# Redesigning a minibinder against a halobacterial monooxygenase

The target was antibiotic biosynthesis monooxygenase from Halobacteria.

Target sequence: MIVINATLPIDPDQRDQALELIQKTAAQYREDDGTIEFQASTDIDNPNHVNFFECYEDEAALEQHRQSDHYEEFGRSIAEFLVGKPEITRYDVESTTEIEV

Starting binder: SPEERGRRKVELFLEAWRRVKHPWGRLLLASQLGMVVRREIVSDEKKEEFLEVAEEVAEEAFPDEPELREEALRLIKEGEKGFFEILIALDELN

Computed backbone of the complex, before any changes:
Amino acid sequence: MIVINATLPIDPDQRDQALELIQKTAAQYREDDGTIEFQASTDIDNPNHVNFFECYEDEAALEQHRQSDHYEEFGRSIAEFLVGKPEITRYDVESTTEIEV
Amino acid sequence: SPEERGRRKVELFLEAWRRVKHPWGRLLLASQLGMVVRREIVSDEKKEEFLEVAEEVAEEAFPDEPELREEALRLIKEGEKGFFEILIALDELN
Repeated sequence: MIVINATLPIDPDQRDQALELIQKTAAQYREDDGTIEFQASTDIDNPNHVNFFECYEDEAALEQHRQSDHYEEFGRSIAEFLVGKPEITRYDVESTTEIEV
Repeated sequence: SPEERGRRKVELFLEAWRRVKHPWGRLLLASQLGMVVRREIVSDEKKEEFLEVAEEVAEEAFPDEPELREEALRLIKEGEKGFFEILIALDELN
């Protein structure tokens, strides 16, 4: 299982437009085969930073995601909102457990 | 057709690239365009336009770091890695 944690610095003047695009995109990505999770959130202390939490079954699922039309469309559309260097971490994970509270 | 799809995709990226002003956004577009050029059937003319974009972006992103600039340009031209993967690979050189 592959986990990606990424943070994109977004133009504060276009924040609402960027968030609309991201919300639409996240909904599309969650429907991809082999995509376990795709969540987008904003940082309480940095409201112009958008965090992506992404989980893929394996490398093939991640590569299929990168080859999709909506990945391509998102990359093309989000670029005008990016105003700094993204921070990206990849985790190679053996297992996960959902804990009920 | 496959040729028309490739041409249309490249044109959409070049159009976006002309509007985007921030260097990180321009680097994102060039990286993603490299993947499109690798995957689609693309004319020599459109490949040349992509190469001009890739060279400009690499100079713009790494003006004082010739080793990173050269590697970024190489990775963009290969089109095997997306934007995030290119950034990870470049960070490993530092």

All structures and binding changes described here were predicted computationally rather than measured.

## Round 1: L87F

Binder L87, in helix 5, rested against target P86 and I88. Against the running best, the L87F variant lost on predicted affinity and was dropped. The phenylalanine touched only target P86, suggesting that a rigid ring fitted this nonpolar patch less well than branched leucine.

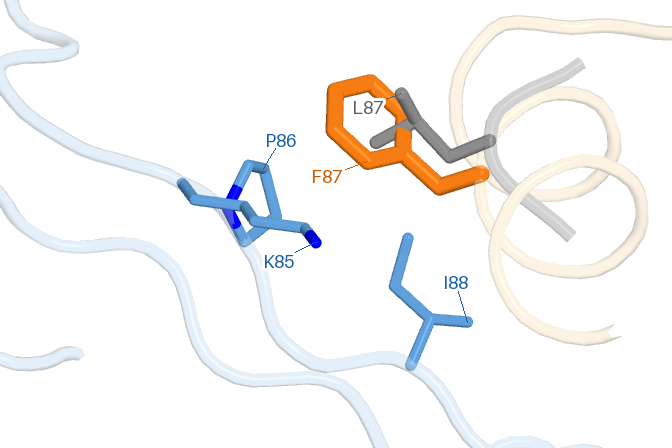
L87F near target K85, P86 and I88, with the old side chain gray, the new one orange and target residues blue. Throughout, dashed lines are the polar contacts of just the one model drawn; the text counts only contacts that most of the models share.

## Round 2: K9E

Binder K9, in helix 1, formed salt bridges with target D69 and E72. For the binder carrying K9E, predicted association was disfavored relative to the running best. The glutamate put a negative charge beside target E72, probably replacing attraction with repulsion, and the lysine stayed.

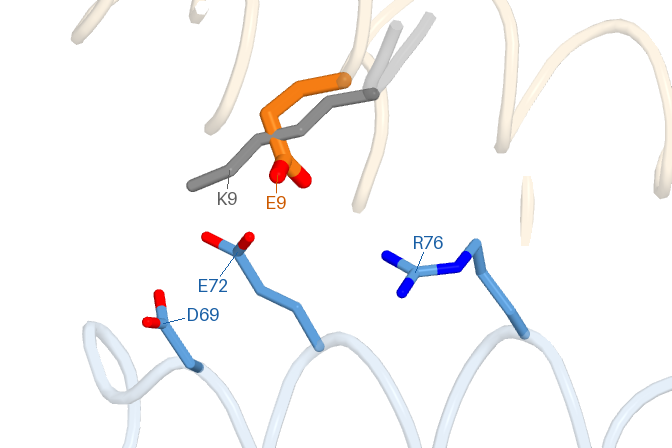
K9E near target D69, E72 and R76.

## Round 3: F13D and F84W

Binder F13 in helix 1 touched target E72 and R76, while binder F84 in helix 5 met target A6, L8 and I88. Introducing F13D and F84W left modelled binding about steady, and neither was kept. The aspartate paired with target R76 but left E72, and the tryptophan added target P86. Gains and losses may have cancelled.

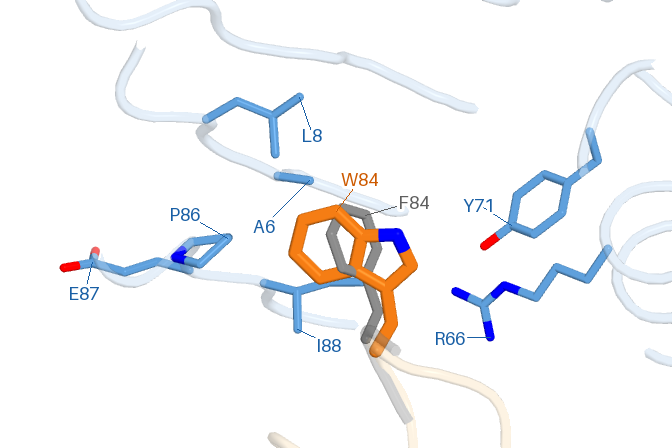
F84W near target A6, L8, P86 and I88.

## Round 4: L12M and D91E

Binder L12 in helix 1 lay against target R76; binder D91 in helix 5 had no consistent partner. With L12M and D91E, predicted affinity was similar to that of the running best, which stood. Methionine preserved the leucine's contact, and glutamate reached target K85. That salt bridge may have barely repaid the cost of shedding water.

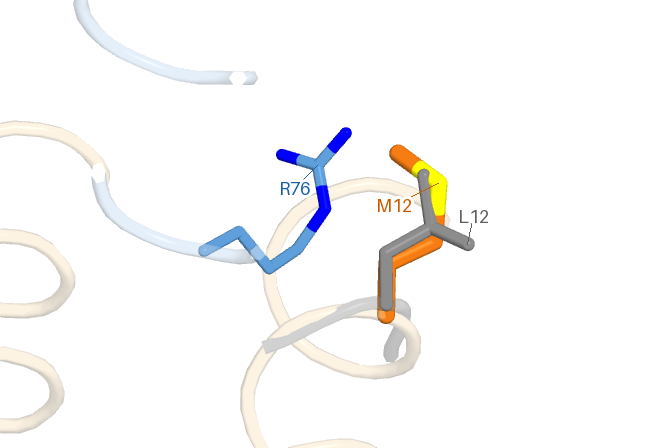
L12M beside target R76.

## Round 5: V20E and E85Q

Binder loop residue V20 touched target A79 and E80, and binder E85 in helix 5 paired with target R66. Against the running best, the V20E and E85Q variant lost heavily on predicted affinity and was discarded. The new glutamate only grazed the valine's partners, while glutamine reduced the salt bridge to a hydrogen bond. Poorer packing, weaker charge pairing or both could have been responsible.

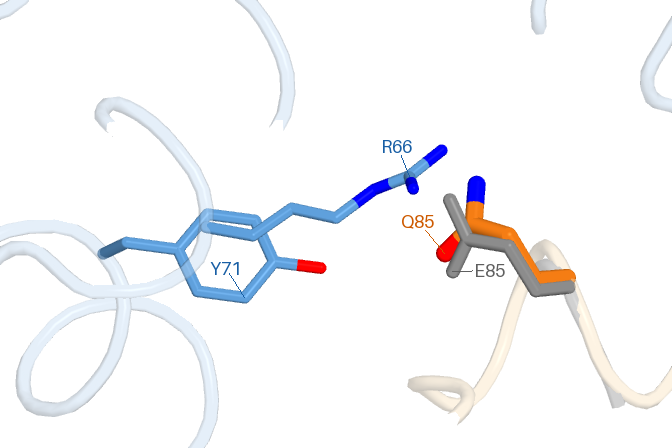
E85Q near target R66 and Y71.

## Round 6: R39A and F84H

Binder R39 in helix 2 engaged target E63, Q67 and the R66 backbone; binder F84 covered target A6, L8 and I88. With R39A and F84H, computed association was disfavored, and the running best stood. Alanine made no lasting contact, and histidine retained only target I88. Lost polar bonds and thinner nonpolar packing were both plausible causes.

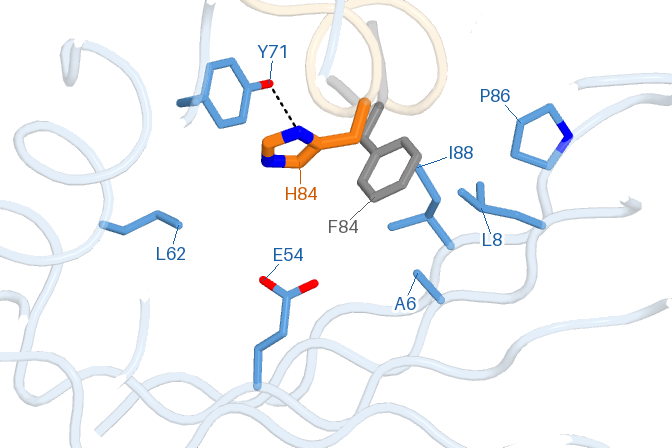
F84H near target A6, L8 and I88.

## Round 7: W24Y and F84D

Binder W24 in helix 2 lay along target loop residues L82, G84 and K85, and binder F84 met target A6, L8 and I88. Introducing W24Y and F84D gave roughly steady predicted binding, so neither advanced. Tyrosine exchanged target L82 for P86. Aspartate kept target I88 and formed a salt bridge with target R66, perhaps offsetting the lost packing.

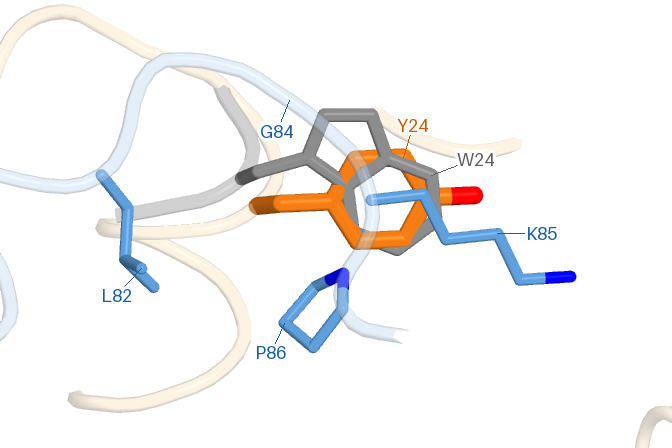
W24Y near target L82, G84, K85 and P86.

## Round 8: V36R

Binder V36 in helix 2 sat against target E72. For V36R, predicted affinity was lower than for the running best, so valine stayed. Arginine gained a salt bridge with target E72, but binder R39 lost its hydrogen bond to the target R66 backbone. The larger side chain may have disturbed its neighbors.

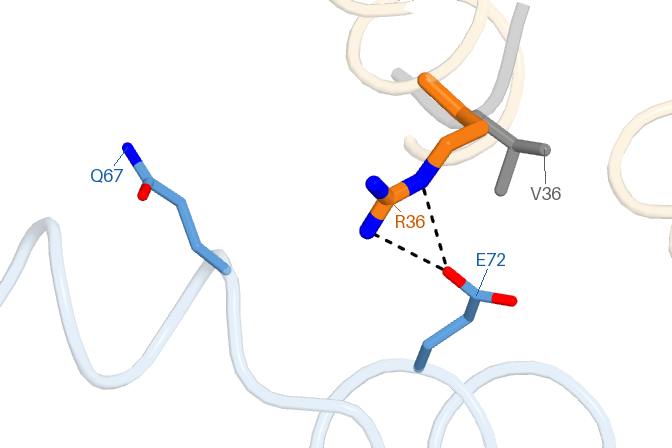
V36R near target Q67 and E72.

## Round 9: H22Q and G82D

In the binder's loops, H22 touched target V83 and hydrogen-bonded to its backbone, while binder G82 only brushed target Y71. Against the running best, the H22Q and G82D variant won on predicted affinity, and both changes were carried forward.

Glutamine stayed against target V83 and hydrogen-bonded to target D11. Aspartate gained a salt bridge with target R66 and a hydrogen bond to target Y71, and binder D91 now paired with target K85. These polar links probably outweighed losses nearby, including binder Q32's hold on target Y71, though neither change could be credited alone.

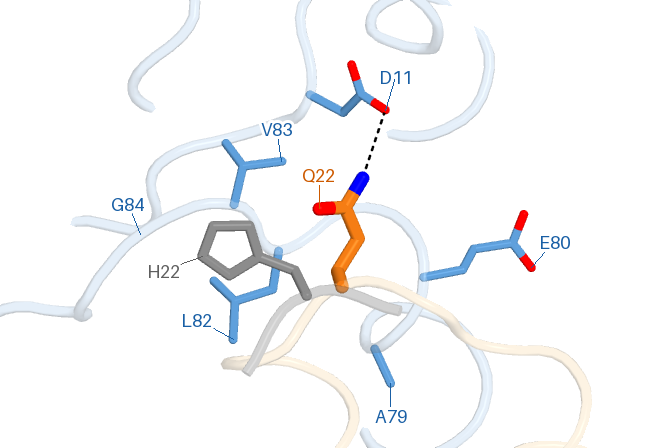
H22Q near target D11, E80 and V83.

## Round 10: K9Y and F13M

Binder K9 paired with target D69 and E72; a turn away, binder F13 touched target E72 and R76. For the binder carrying K9Y and F13M, predicted association was strongly disfavored, and both were dropped. Methionine kept the same partners, whereas tyrosine offered a hydrogen bond to target D69 in place of salt bridges. As in round 2, losing the positive charge was a likely cost, although F13M may have contributed.

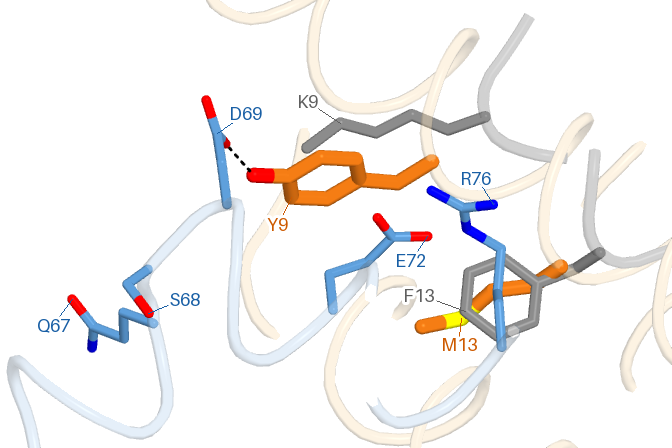
K9Y and F13M near target D69, E72 and R76.

## Round 11: G25I and F83Y

Binder G25 in helix 2 skimmed target A79 and L82, and binder F83 in helix 5 met target L82 and P86. Introducing G25I and F83Y gave far looser modelled binding, so neither was kept. Isoleucine pressed against target A79 and L82, but tyrosine merely grazed target K85, and packing elsewhere fell away. Added bulk at either site may have pushed the surfaces apart.

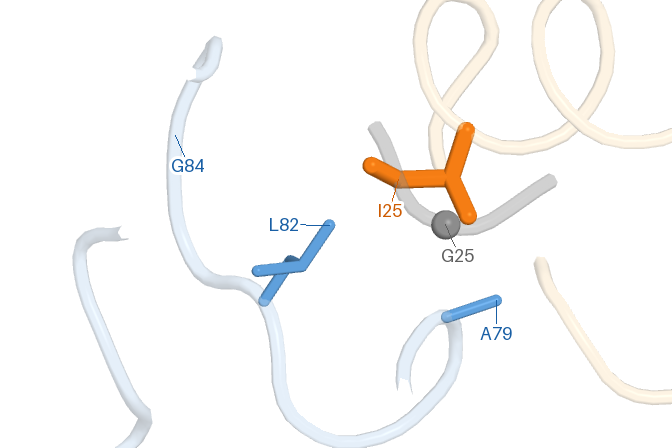
G25I near target A79, L82 and G84.

## Round 12: V36Y

Binder V36 still rested against target E72. For V36Y, computed affinity was lower than for the running best, which stood. Tyrosine kept the contact, but binder K9 lost its salt bridge to target E72. Like arginine earlier, a large residue here seemed to disrupt a neighbor's interaction.

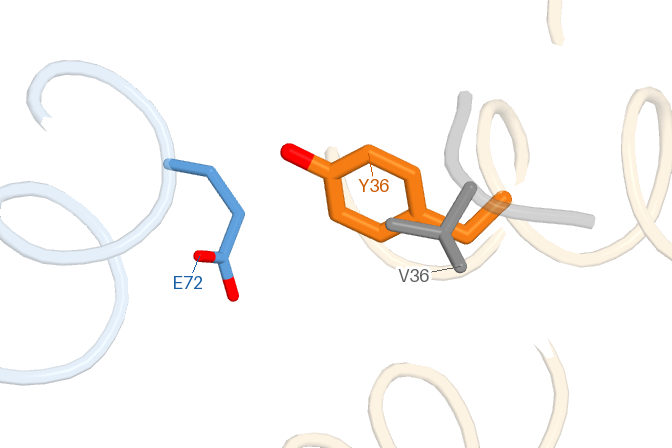
V36Y beside target E72.

## Round 13: Q32M

Binder Q32 in helix 2 now scarcely reached target Y71. Against the running best, the Q32M variant won on predicted affinity and took its place. Methionine settled against target Y71, E72 and G75, and binder A16 and L28 gained contact with target R76 and A79, respectively. A flexible nonpolar chain probably suited the space beside the target's glycine better than an underused amide.

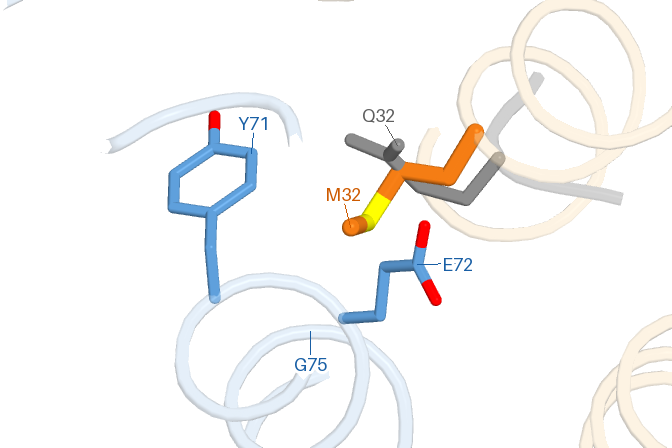
Q32M near target Y71, E72 and G75.

## Round 14: M35R

Binder M35 in helix 2 had no persistent target contact. For the binder carrying M35R, predicted association was favored over the running best, and the change was kept. Arginine formed a salt bridge with target E63, its length and charge apparently putting an idle position to use.

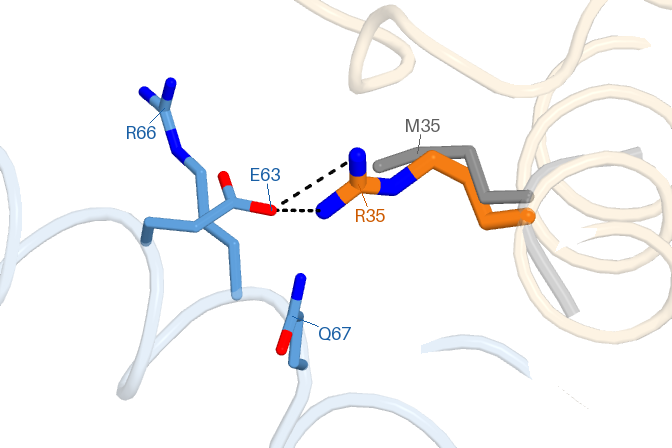
M35R near target E63, R66 and Q67.

## Round 15: R19T

Binder R19 in helix 1 made only glancing contact with target R76. Introducing R19T left predicted binding about steady, and arginine stayed. Threonine found no regular partner, suggesting that this position contributed little.

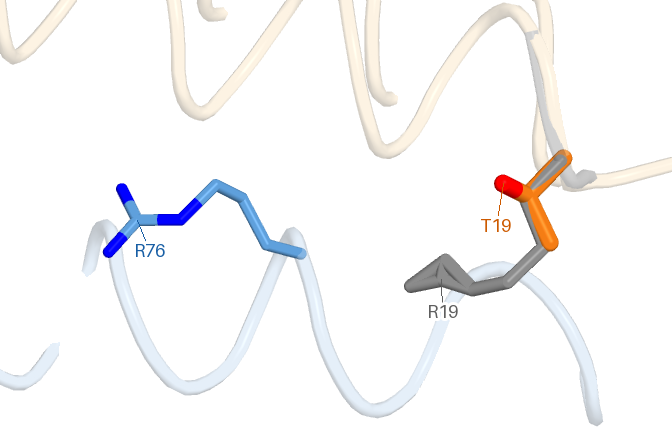
R19T near target R76.

## Round 16: Q22F

Binder loop residue Q22 by now lay against target E80 and V83. For Q22F, modelled affinity was similar to that of the running best, so glutamine remained. The ring added target D11 and L82, but binder L28 lost target G75, possibly cancelling any benefit.

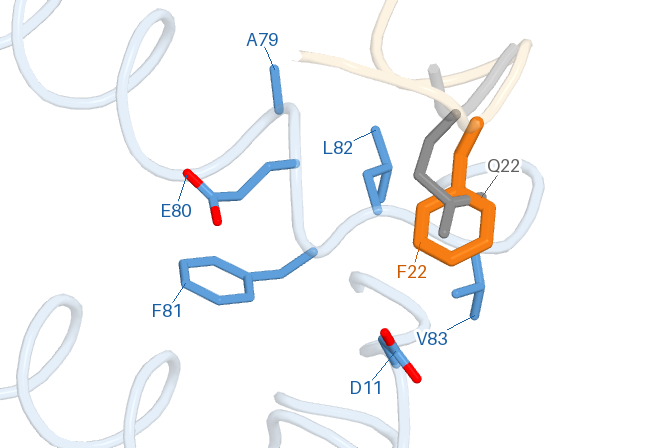
Q22F near target D11, E80, L82 and V83.

## Round 17: Q22W and R35F

Binder Q22 touched target E80 and V83, and binder R35 paired with target E63. Against the running best, the Q22W and R35F variant lost on predicted affinity and was set aside. Tryptophan added target D11 and L82 and hydrogen-bonded to the target E80 backbone, while phenylalanine touched only target Q67. Given round 14, the missing salt bridge was the likelier cause, though the changes were not separated.

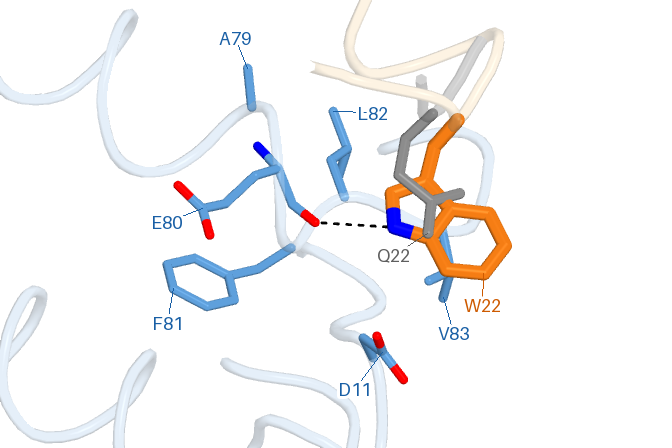
Q22W near target D11, E80, L82 and V83.

## Round 18: R19K

Binder R19 still just brushed target R76. For the binder carrying R19K, predicted association was on par with the running best, which stood. Lysine only grazed target E80, again consistent with a peripheral position.

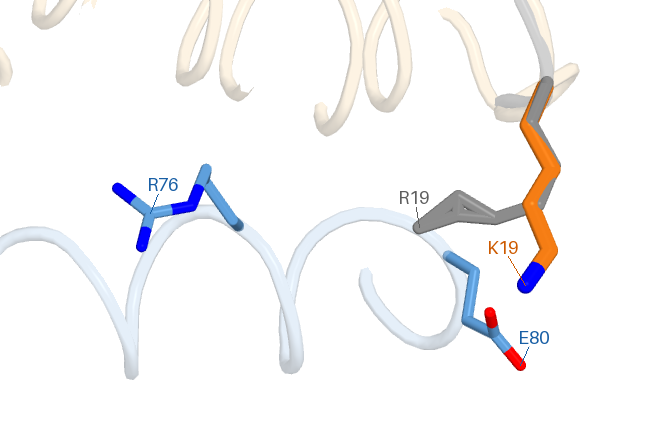
R19K near target R76 and E80.

## What the predictions favored

The best design carried H22Q, Q32M, M35R and G82D, and was predicted to bind far better than the start, with a confidently modelled interface.

Final binder: SPEERGRRKVELFLEAWRRVKQPWGRLLLASMLGRVVRREIVSDEKKEEFLEVAEEVAEEAFPDEPELREEALRLIKEGEKDFFEILIALDELN

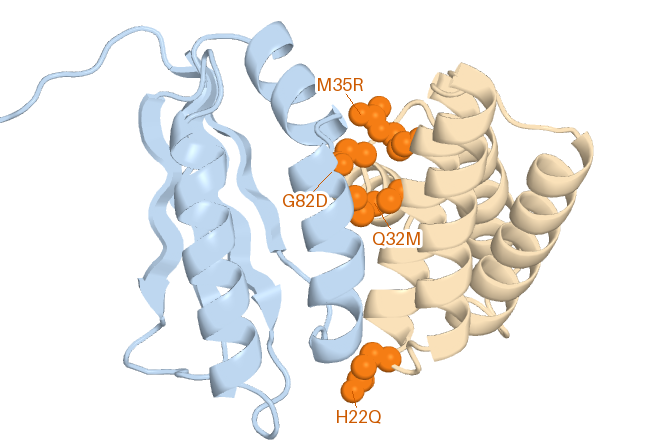
The final complex, with the target pale blue, the binder pale orange and side chains that differ from the start as orange spheres.

The predictions favored complementary charges around a nonpolar center. Binder K9 suited target D69 and E72, and binder R35 suited target E63. The binder's acidic D82 and E85 paired with target R66, although neither was tested alone. Binder V20, L28, L29 and M32 supplied nonpolar packing along the target helix from Y71 to E80. Binder W24, F83, F84 and L87 covered the adjoining loop and strands, with leucine preferred over phenylalanine at position 87.

Binder position 19 tolerated substitution, as did 24 and 84 in some pairings, and glutamine and phenylalanine served similarly at 22. The predictions argued against removing the binder's positive charge at 9 or 35 and against large residues at 36. Paired changes also cautioned against an acid at 20, alanine at 39 and extra bulk at 25 or 83.